# Substitutions in a minibinder against a bacterial DUF6998 protein

The starting design was a 63-residue minibinder with one helix and a set of strands, lying against a mostly helical face of its target, a bacterial DUF6998 domain-containing protein.

Target sequence: MLSFEQIKRLYEEYIQIVHLEVEQFGCKATEVRHLIGRLGEFYCALKTEGTLSHRTNQHGFDVIGKDERKISVKTTAQKSGFITINPKTLDIADDLMILQFSDFEFEIIYYGPIKDVIGDSRTWEGKYELDLSKAKRLNK

Starting design: EELFEELKELFKELAKRYKSLGIKAELFPKSDDEYYLRFILKDGDKVEMRATKEGITITIKKK

This is the structural model for those sequences.
Amino acid sequence: MLSFEQIKRLYEEYIQIVHLEVEQFGCKATEVRHLIGRLGEFYCALKTEGTLSHRTNQHGFDVIGKDERKISVKTTAQKSGFITINPKTLDIADDLMILQFSDFEFEIIYYGPIKDVIGDSRTWEGKYELDLSKAKRLNK
Amino acid sequence: EELFEELKELFKELAKRYKSLGIKAELFPKSDDEYYLRFILKDGDKVEMRATKEGITITIKKK
């Protein structure tokens, strides 16, 4: 179990690597999504004072909040578009946190019950598609 | 420990990605407690990343 201070250290280390890839490799933000996904999980755990699920438990949620609620984290580096939600996630996670990465920082687009967004999502090829603009309007 | 294992997995993932980008990267343990990822940028700068149970140290030597 990673501590709060260890997660904070990991967050800072991953941010350094994102800086390296963007500034030294010339990578676009969309080309560093492998780091941004994990960074988002760290951010969520720090923000909620929660704990990370083990990598072997990644089927549906990423963070356990201090109130024992299971949080699914979705990240994007795009300014517009949509995120996808696997229907299996609805049976496993309590909450959804959608994070947008810009200028090496995260913005919370939506944080709340995952079931509250499904009615506003399209269905395509067995998955829900939720526009970022709709998610932002549903947030609180 | 979990932090060091996370960092080793990160380095393995980075090495795979950098190879796919055409960057020659070397991934190796120095000891049970130290793990390295080294590569050379296209401008000749040398990057060395060192992982321990305490975190990552990144060193860049300009060409």
């Amino acid at each position: 179990m990673l501590s709060f201070e260890q997660i904070k250290r990991l967050y800072e280390e991953y941010i350094q690597i994102v800086h390296l890839e963007v500034e030294q490799f010339g990578c676009k933000a969309t080309e560093v999504r492998h780091l941004i996904g994990r960074l988002g999980e760290f951010y969520c755990a720090l923000k909620t004072e929660g704990t990370l699920s083990h990598r072997t438990n990644q089927h549906g949620f990423d963070v356990i909040g201090k109130d024992e609620r299971k949080i699914s984290v979705k990240t994007t580096a795009q300014k517009s578009g949509f995120i996808t939600i696997n229907p299996k996630t609805l049976d496993i996670a309590d909450d959804l946190m959608i994070l947008q990465f810009s200028d090496f920082e995260f913005e919370i687009i939506y944080y709340g019950p995952i079931k509250d967004v499904i009615g506003d999502s399209r269905t395509w090829e067995g998955k829900y598609e939720l526009d970022l603009s709709k998610a932002k309007r549903l947030n609180k | 420990e979990e932090l060091f294992e996370e960092l080793k997995e990160l380095f393995k993932e980075l090495a795979k990605r950098y190879k796919s980008l055409g960057i020659k990267a070397e991934l190796f343990p120095k000891s049970d407690d130290e793990y390295y990822l080294r590569f050379i940028l296209k401008d000749g700068d040398k990057v060395e990343m060192r992982a321990t149970k305490e975190g990552i140290t990144i060193t860049i030597k300009k060409k």

Along the binder's helix, L3, L7, L10 and L14 lay against a nonpolar track formed by the target's L10, Y14 and I17. Binder E6 made salt bridges with target R38 and R55, while binder R17 and Y18 both engaged target E21. The binder's Y18, I23, F39 and L41 gathered around target F25, and the backbone of binder E54 and I56 hydrogen-bonded to target R9 and E13, respectively.

All structures and outcomes here were computed, with each predicted complex scored at its interface, and none was measured. Each trial modified the best design so far and was compared with it.

## Trial 1: I56A

I56A made the modelled interaction weaker. On the binder's fourth strand, I56 had packed against target E13 as well as bonding to it through the backbone. The variant could not be placed with confidence. Alanine keeps the backbone groups, so the lost side-chain bulk probably mattered.

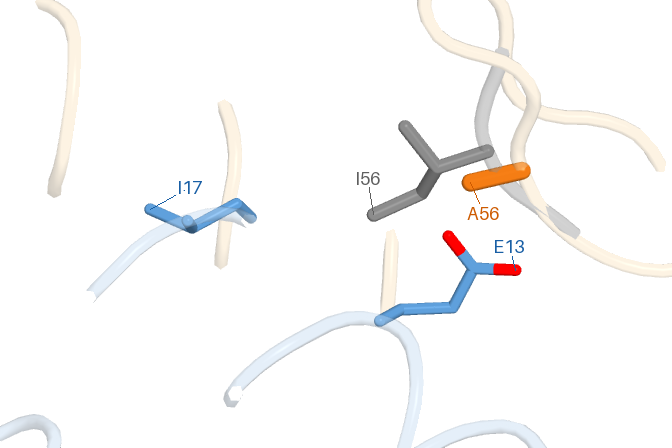
Binder I56A near target E13 and I17, with the old side chain gray, the new one orange and target residues blue. In every panel, a dashed line is a polar contact in that particular model; the discussion ignores those that don't recur across predictions.

## Trial 2: E13P

With E13P, the design was inferior by the score. Binder E13 had only grazed target R55, so there was little direct contact to lose, yet no reliable pose emerged. Proline lacks a backbone amide hydrogen and may have disrupted the middle of the helix.

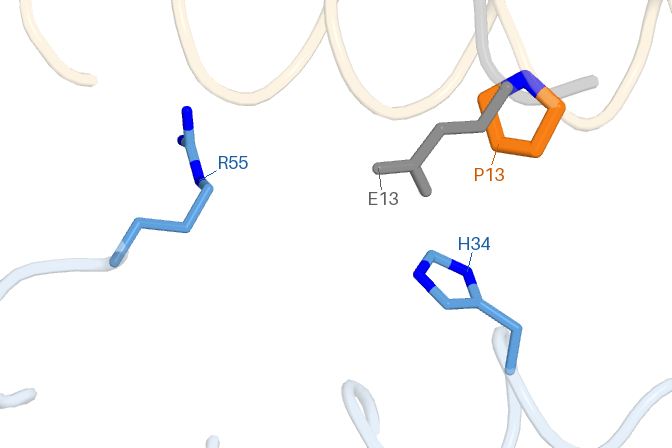
Binder E13P beside target H34 and R55.

## Trial 3: L10Y and F39Q

L10Y with F39Q was expected to give a weaker binder. Binder L10 had rested on target Y14 and I17, and F39, on the second strand, on target F25. Both nonpolar contact residues gained polar groups, but the variant's placement was uncertain and their effects could not be separated.

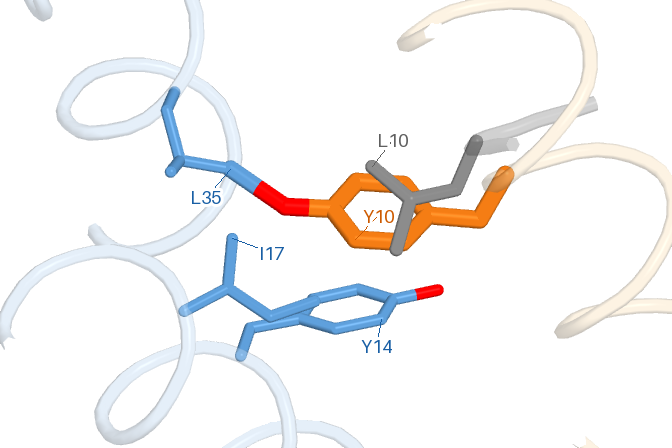
Binder L10Y with target Y14, I17 and L35.

## Trial 4: L14F and R17I

The modelled interaction weakened under L14F and R17I, and the prediction settled on no dependable arrangement. Binder L14 had touched target I17. Binder R17 had formed a salt bridge with target E21 and hydrogen bonds to H34 and the E31 backbone. Isoleucine's side chain can make none of those bonds, though the larger phenylalanine may also have fitted poorly.

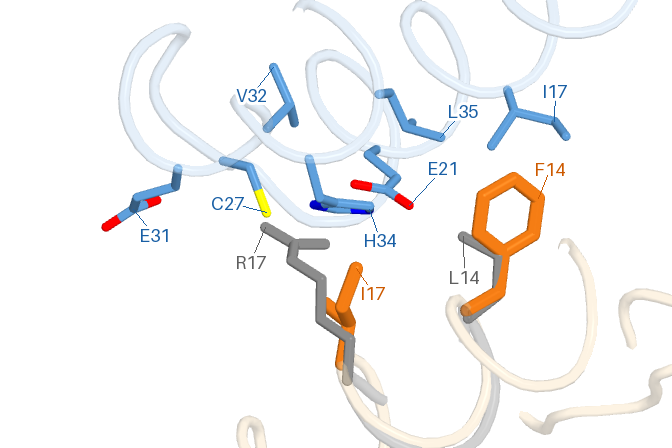
Binder L14F and R17I, laid onto the earlier design's pose, near target I17, E21, E31 and H34.

## Trial 5: L14W

L14W alone was inferior by the score. Where the binder's leucine had packed on target I17, the tryptophan version gave no trustworthy complex to inspect. The large, rigid indole may have been hard to accommodate between the helices.

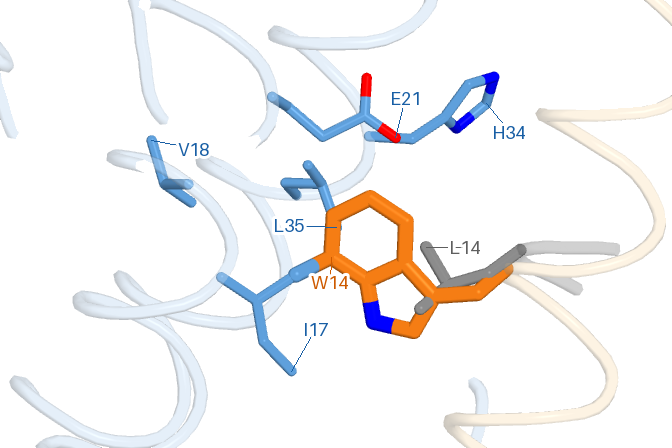
Binder L14W among target I17, V18, E21, H34 and L35.

## Trial 6: L3F

L3F made the modelled interaction much stronger. Near the start of the binder's helix, leucine had reached only target L10, whereas phenylalanine covered Q6, R9 and L10. A broad ring can lie against the aliphatic stems of glutamine and arginine, which plausibly explains the gain. Binder L7 also picked up target E13 and binder M49 reached target I17, although binder L10 lost I17. L3F was carried forward.

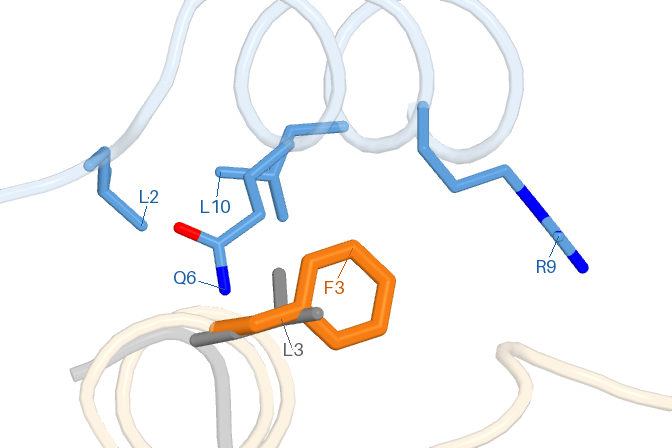
Binder L3F against target L2, Q6, R9 and L10.

## Trial 7: E2V and F3L

Combining E2V with F3L produced a design expected to be a much weaker binder. Valine kept binder position 2 on target L2 but lost the packing and backbone hydrogen bond with M1. Leucine at position 3 again touched only target L10. Undoing the previous gain was the likely main cost, although E2V was not tested separately.

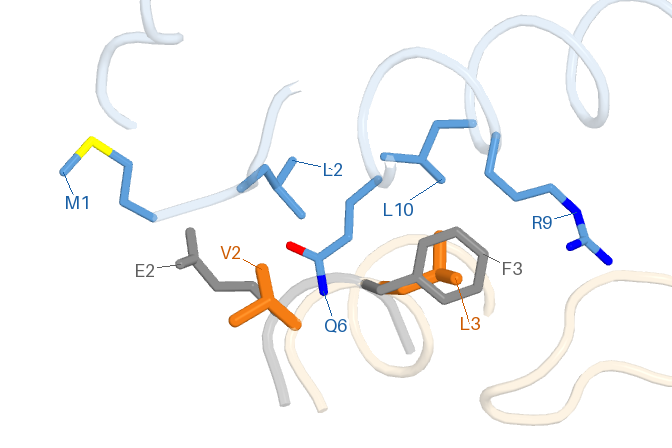
Binder E2V and F3L with target M1, L2, Q6, R9 and L10.

## Trial 8: F3A

F3A was far inferior by the score. In place of the ring's packing on target Q6, R9 and L10, alanine merely brushed L2, Q6 and L10. New hydrogen bonds from binder E1 to target Q6 and binder E6 to target Y14 did not compensate. With phenylalanine ahead of both leucine and alanine, this site seemed to reward a broad nonpolar surface.

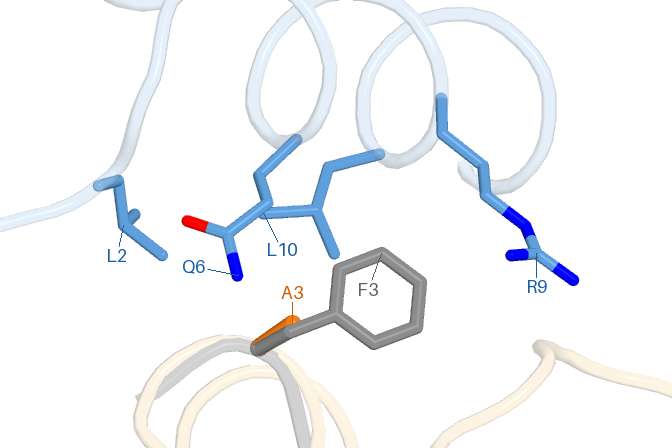
Binder F3A facing target L2, Q6, R9 and L10.

## Trial 9: Y18H and S20R

Y18H and S20R left the modelled interaction essentially unchanged. At binder position 18, histidine preserved the hydrogen bond to target E21 but gave up tyrosine's packing on E21 and F25. Position 20 made no lasting target contact with either side chain. Binder L10 gained target I17 and L35 while binder R17 lost its salt bridge to E21, so gains and losses may have cancelled. Neither substitution was kept.

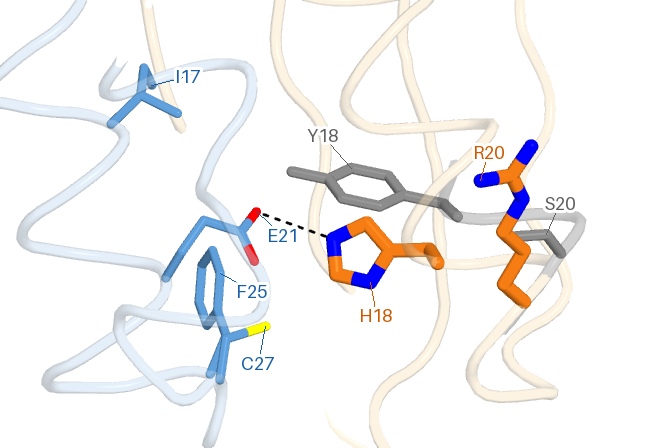
Binder Y18H and S20R near target I17, E21, F25 and C27.

## Trial 10: L7M

After L7M, the modelled interaction was much weaker. Methionine retained binder L7's contacts with target L10 and E13 and added Y14. Farther away, binder R17 lost its hydrogen bond to target H34 and binder I60 left target Q24. The longer side chain may have shifted the helix, but the contacts did not clearly explain so large a drop.

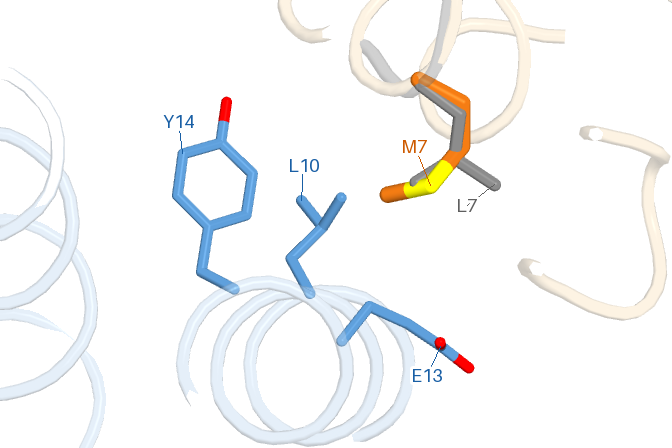
Binder L7M beside target L10, E13 and Y14.

## Trial 11: L10Y and L14Y

The L10Y and L14Y pair was expected to be a far weaker binder. Binder position 10 extended its packing from target Y14 to I17 and L35. Position 14 kept target I17 and L35 and added packing and a hydrogen bond with E21. Meanwhile, binder E6, L7 and E13 lost contacts with target L2, E13 and R55, respectively. The two rings may have displaced the helix, so touching more residues locally did not mean a better fit.

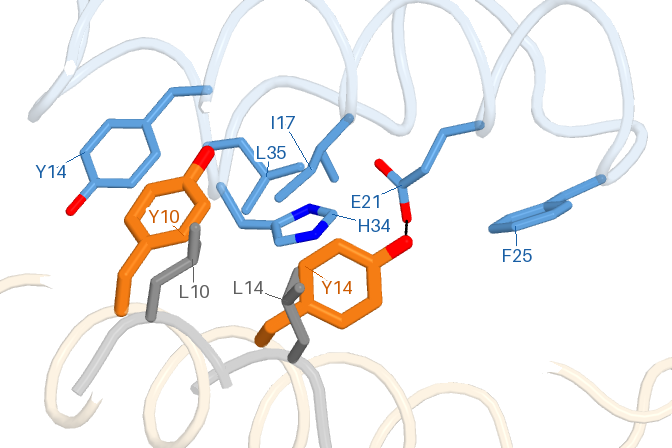
Binder L10Y and L14Y with target Y14, I17, E21 and L35.

## Trial 12: I56P

I56P proved far inferior by the score, and its position on the target was unresolved. Proline removed the branched side chain that had packed on target E13, and it also cannot donate a backbone hydrogen bond. That second penalty could explain why the setback was larger than with alanine.

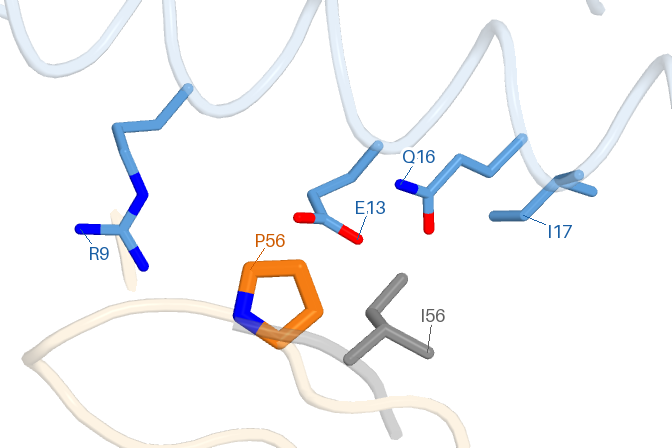
Binder I56P near target R9, E13, Q16 and I17.

## Trial 13: E2P and I58V

E2P together with I58V strengthened the modelled interaction. Binder P2 stayed on target L2 but lost the contacts with M1. On the fourth strand, V58 kept target L20 and released Q16. Binder V47 and M49 now reached target F25, while binder Y18 left it. Proline is often tolerated at the start of a helix, and the smaller valine may have let the strands settle closer, but neither effect was isolated. Both substitutions were retained.

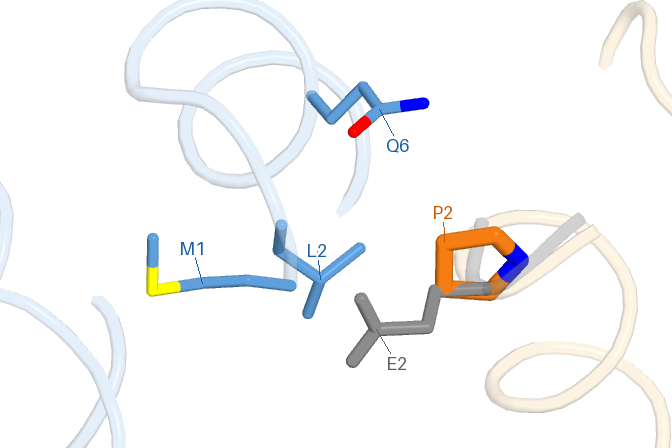
Binder E2P beside target M1, L2 and Q6.

## Trial 14: E1L and E9P

E1L and E9P gave a design expected to be a much weaker binder, with no convincing pose. Binder E1 had hydrogen-bonded to target Q6, which leucine's side chain cannot do, and binder E9 had leaned on target R55. A proline well inside the helix was the more obvious suspect, though the two were only tested together.

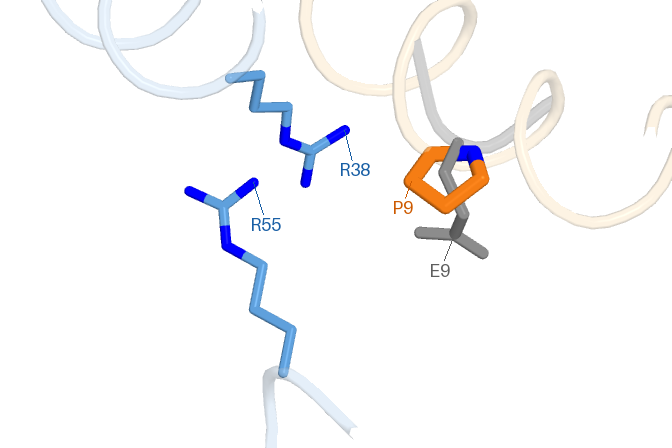
Binder E9P near target R38 and R55.

## Trial 15: Y18H and V47I

The design with Y18H and V47I was superior by the score. Binder H18 kept the hydrogen bond and packing with target E21 and also touched F25. On the third strand, valine had met only target F25, while isoleucine spanned L20, Q24 and F25. Binder I23 and M49 gained target F25 and L20, respectively. Since Y18H had been part of a neutral pair earlier, fuller packing by I47 was a plausible but unproven cause. Both substitutions joined the best design so far.

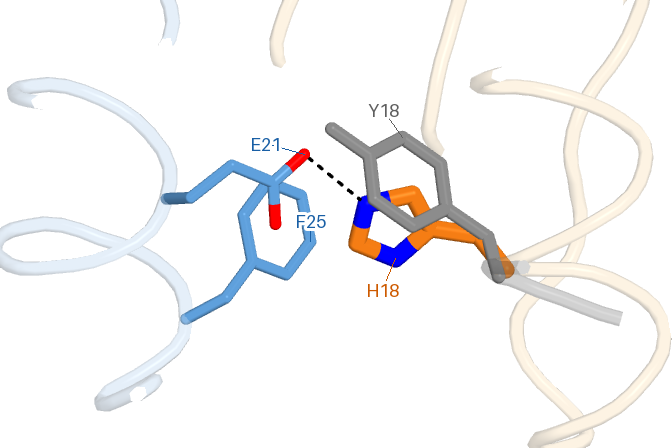
Binder Y18H with target E21 and F25.

## Trial 16: E13Y and L14N

With E13Y and L14N, the modelled interaction became far weaker. Binder position 13, previously without a stable contact, now packed on target H34 and L35. Position 14 exchanged its packing on target I17 for a hydrogen bond to E21, and binder M49 lost target L20. Trading a nonpolar contact for a bond that competes with water may have been costly, although the tyrosine could have contributed.

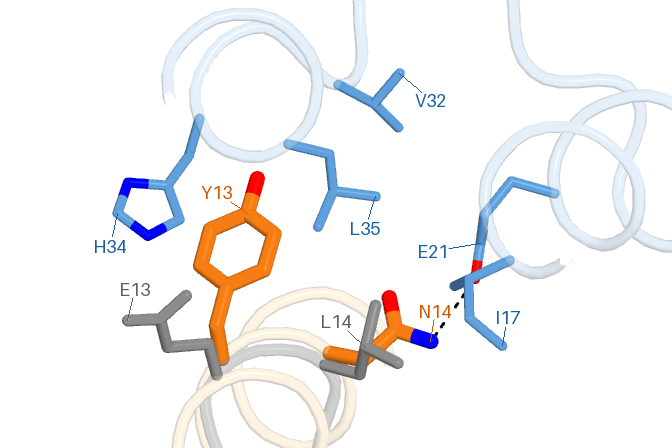
Binder E13Y and L14N among target I17, E21, H34 and L35.

## Trial 17: M49Q and E54T

M49Q paired with E54T was inferior by the score. On the binder's third strand, methionine had covered target I17 and L20, but glutamine reached only L20. Binder T54 preserved the loop's backbone hydrogen bond to target R9, though neighboring K53 lost its own. The polar amide at position 49 seemed a poor match for two aliphatic partners.

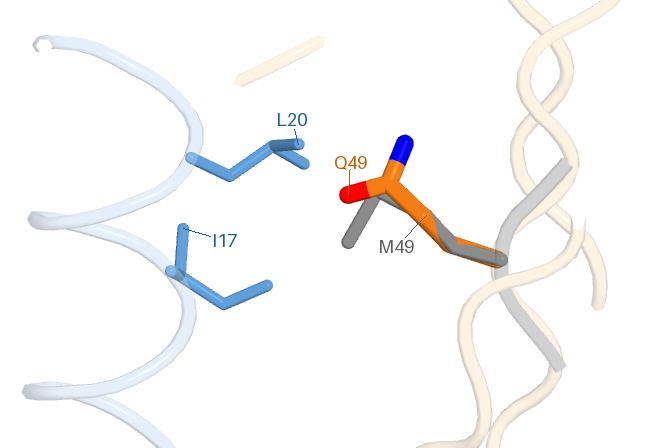
Binder M49Q against target I17 and L20.

## Trial 18: R17Y and H18A

A weaker binder was expected from R17Y and H18A. Binder Y17 kept the hydrogen bond to the target's E31 backbone and packed on E21, F25, C27 and H34, but could not form arginine's salt bridge. Binder A18 still touched target F25 but lost histidine's hydrogen bond to E21. That carboxylate was thus deprived of both polar partners, which probably outweighed the added packing.

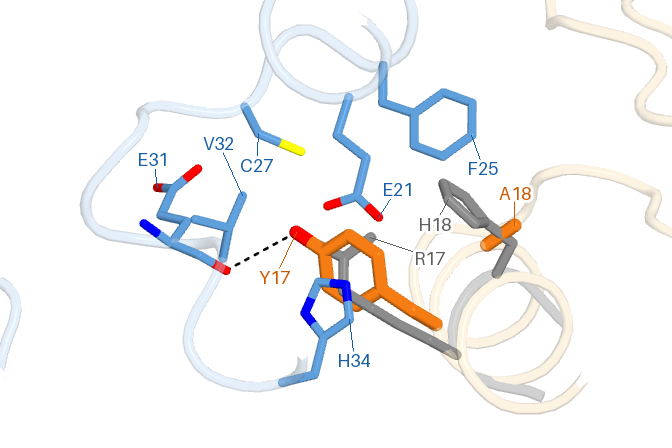
Binder R17Y and H18A around target E21, F25, C27, E31 and H34.

## Trial 19: M49Q

On its own, M49Q weakened the modelled interaction. Glutamine again held target L20 and lost I17. Binder I60 came away from target Q24, and binder R17 lost its salt bridge with target E21. This substitution was therefore enough to cause a decline without E54T, supporting a preference for a nonpolar side chain here.

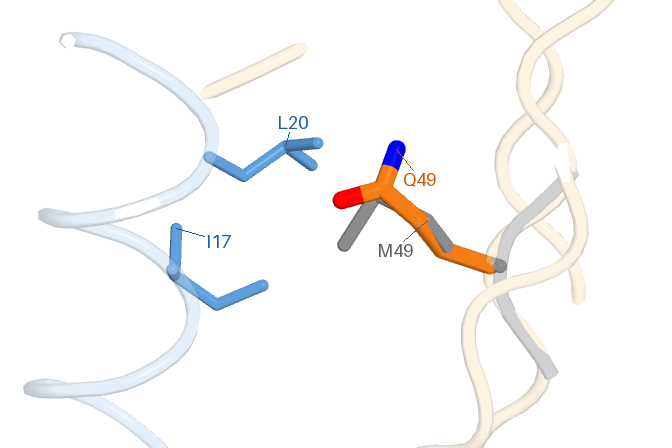
Binder M49Q, as a single substitution, beside target I17 and L20.

## The final design

The best design overall came from trial 15 and carried E2P, L3F, Y18H, V47I and I58V. Its interface was predicted with confidence, and it was expected to be a much stronger binder than the starting design.

Final sequence: EPFFEELKELFKELAKRHKSLGIKAELFPKSDDEYYLRFILKDGDKIEMRATKEGITVTIKKK

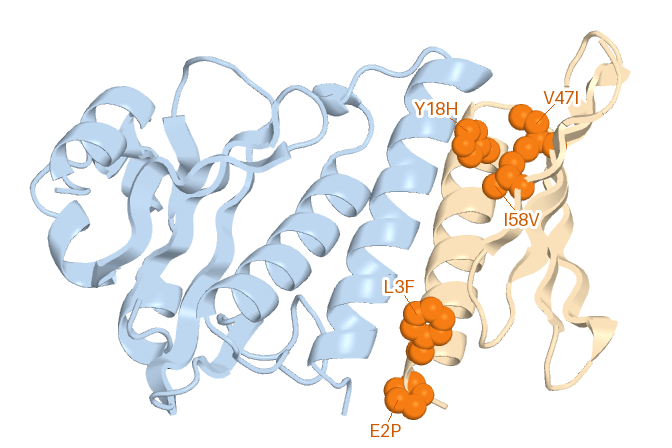
The final complex, with the target pale blue, the binder pale orange and side chains that differ from the start shown as orange spheres.

## What this target wants from a binder

The predictions favored nonpolar side chains sized to each site. The clearest case was phenylalanine at binder position 3, covering target Q6, R9 and L10. Leucine was preferred at binder positions 7, 10 and 14, along target L10, Y14 and I17. From the strands, they favored M49 against target I17 and L20, and I56 against target E13 and I17, with its backbone free to hydrogen-bond. Binder I47, introduced alongside H18, joined I23, F39 and L41 around target F25.

The favored designs also supplied partners for the target's charges. Binder R17 and a hydrogen-bonding residue at position 18, tyrosine or histidine, served target E21. Binder E6 paired with target R38, though it was never varied, and the backbone of binder K53 and E54 met target R9.

The predictions argued against shrinking binder positions 3 or 56, placing methionine at 7 or glutamine at 49, and removing E21's polar partners. Designs with aromatic rings at 10 or 14, or asparagine at 14, also fared poorly, mostly in paired trials. Proline was accommodated at the start of the helix but was best avoided within it and at strand position 56.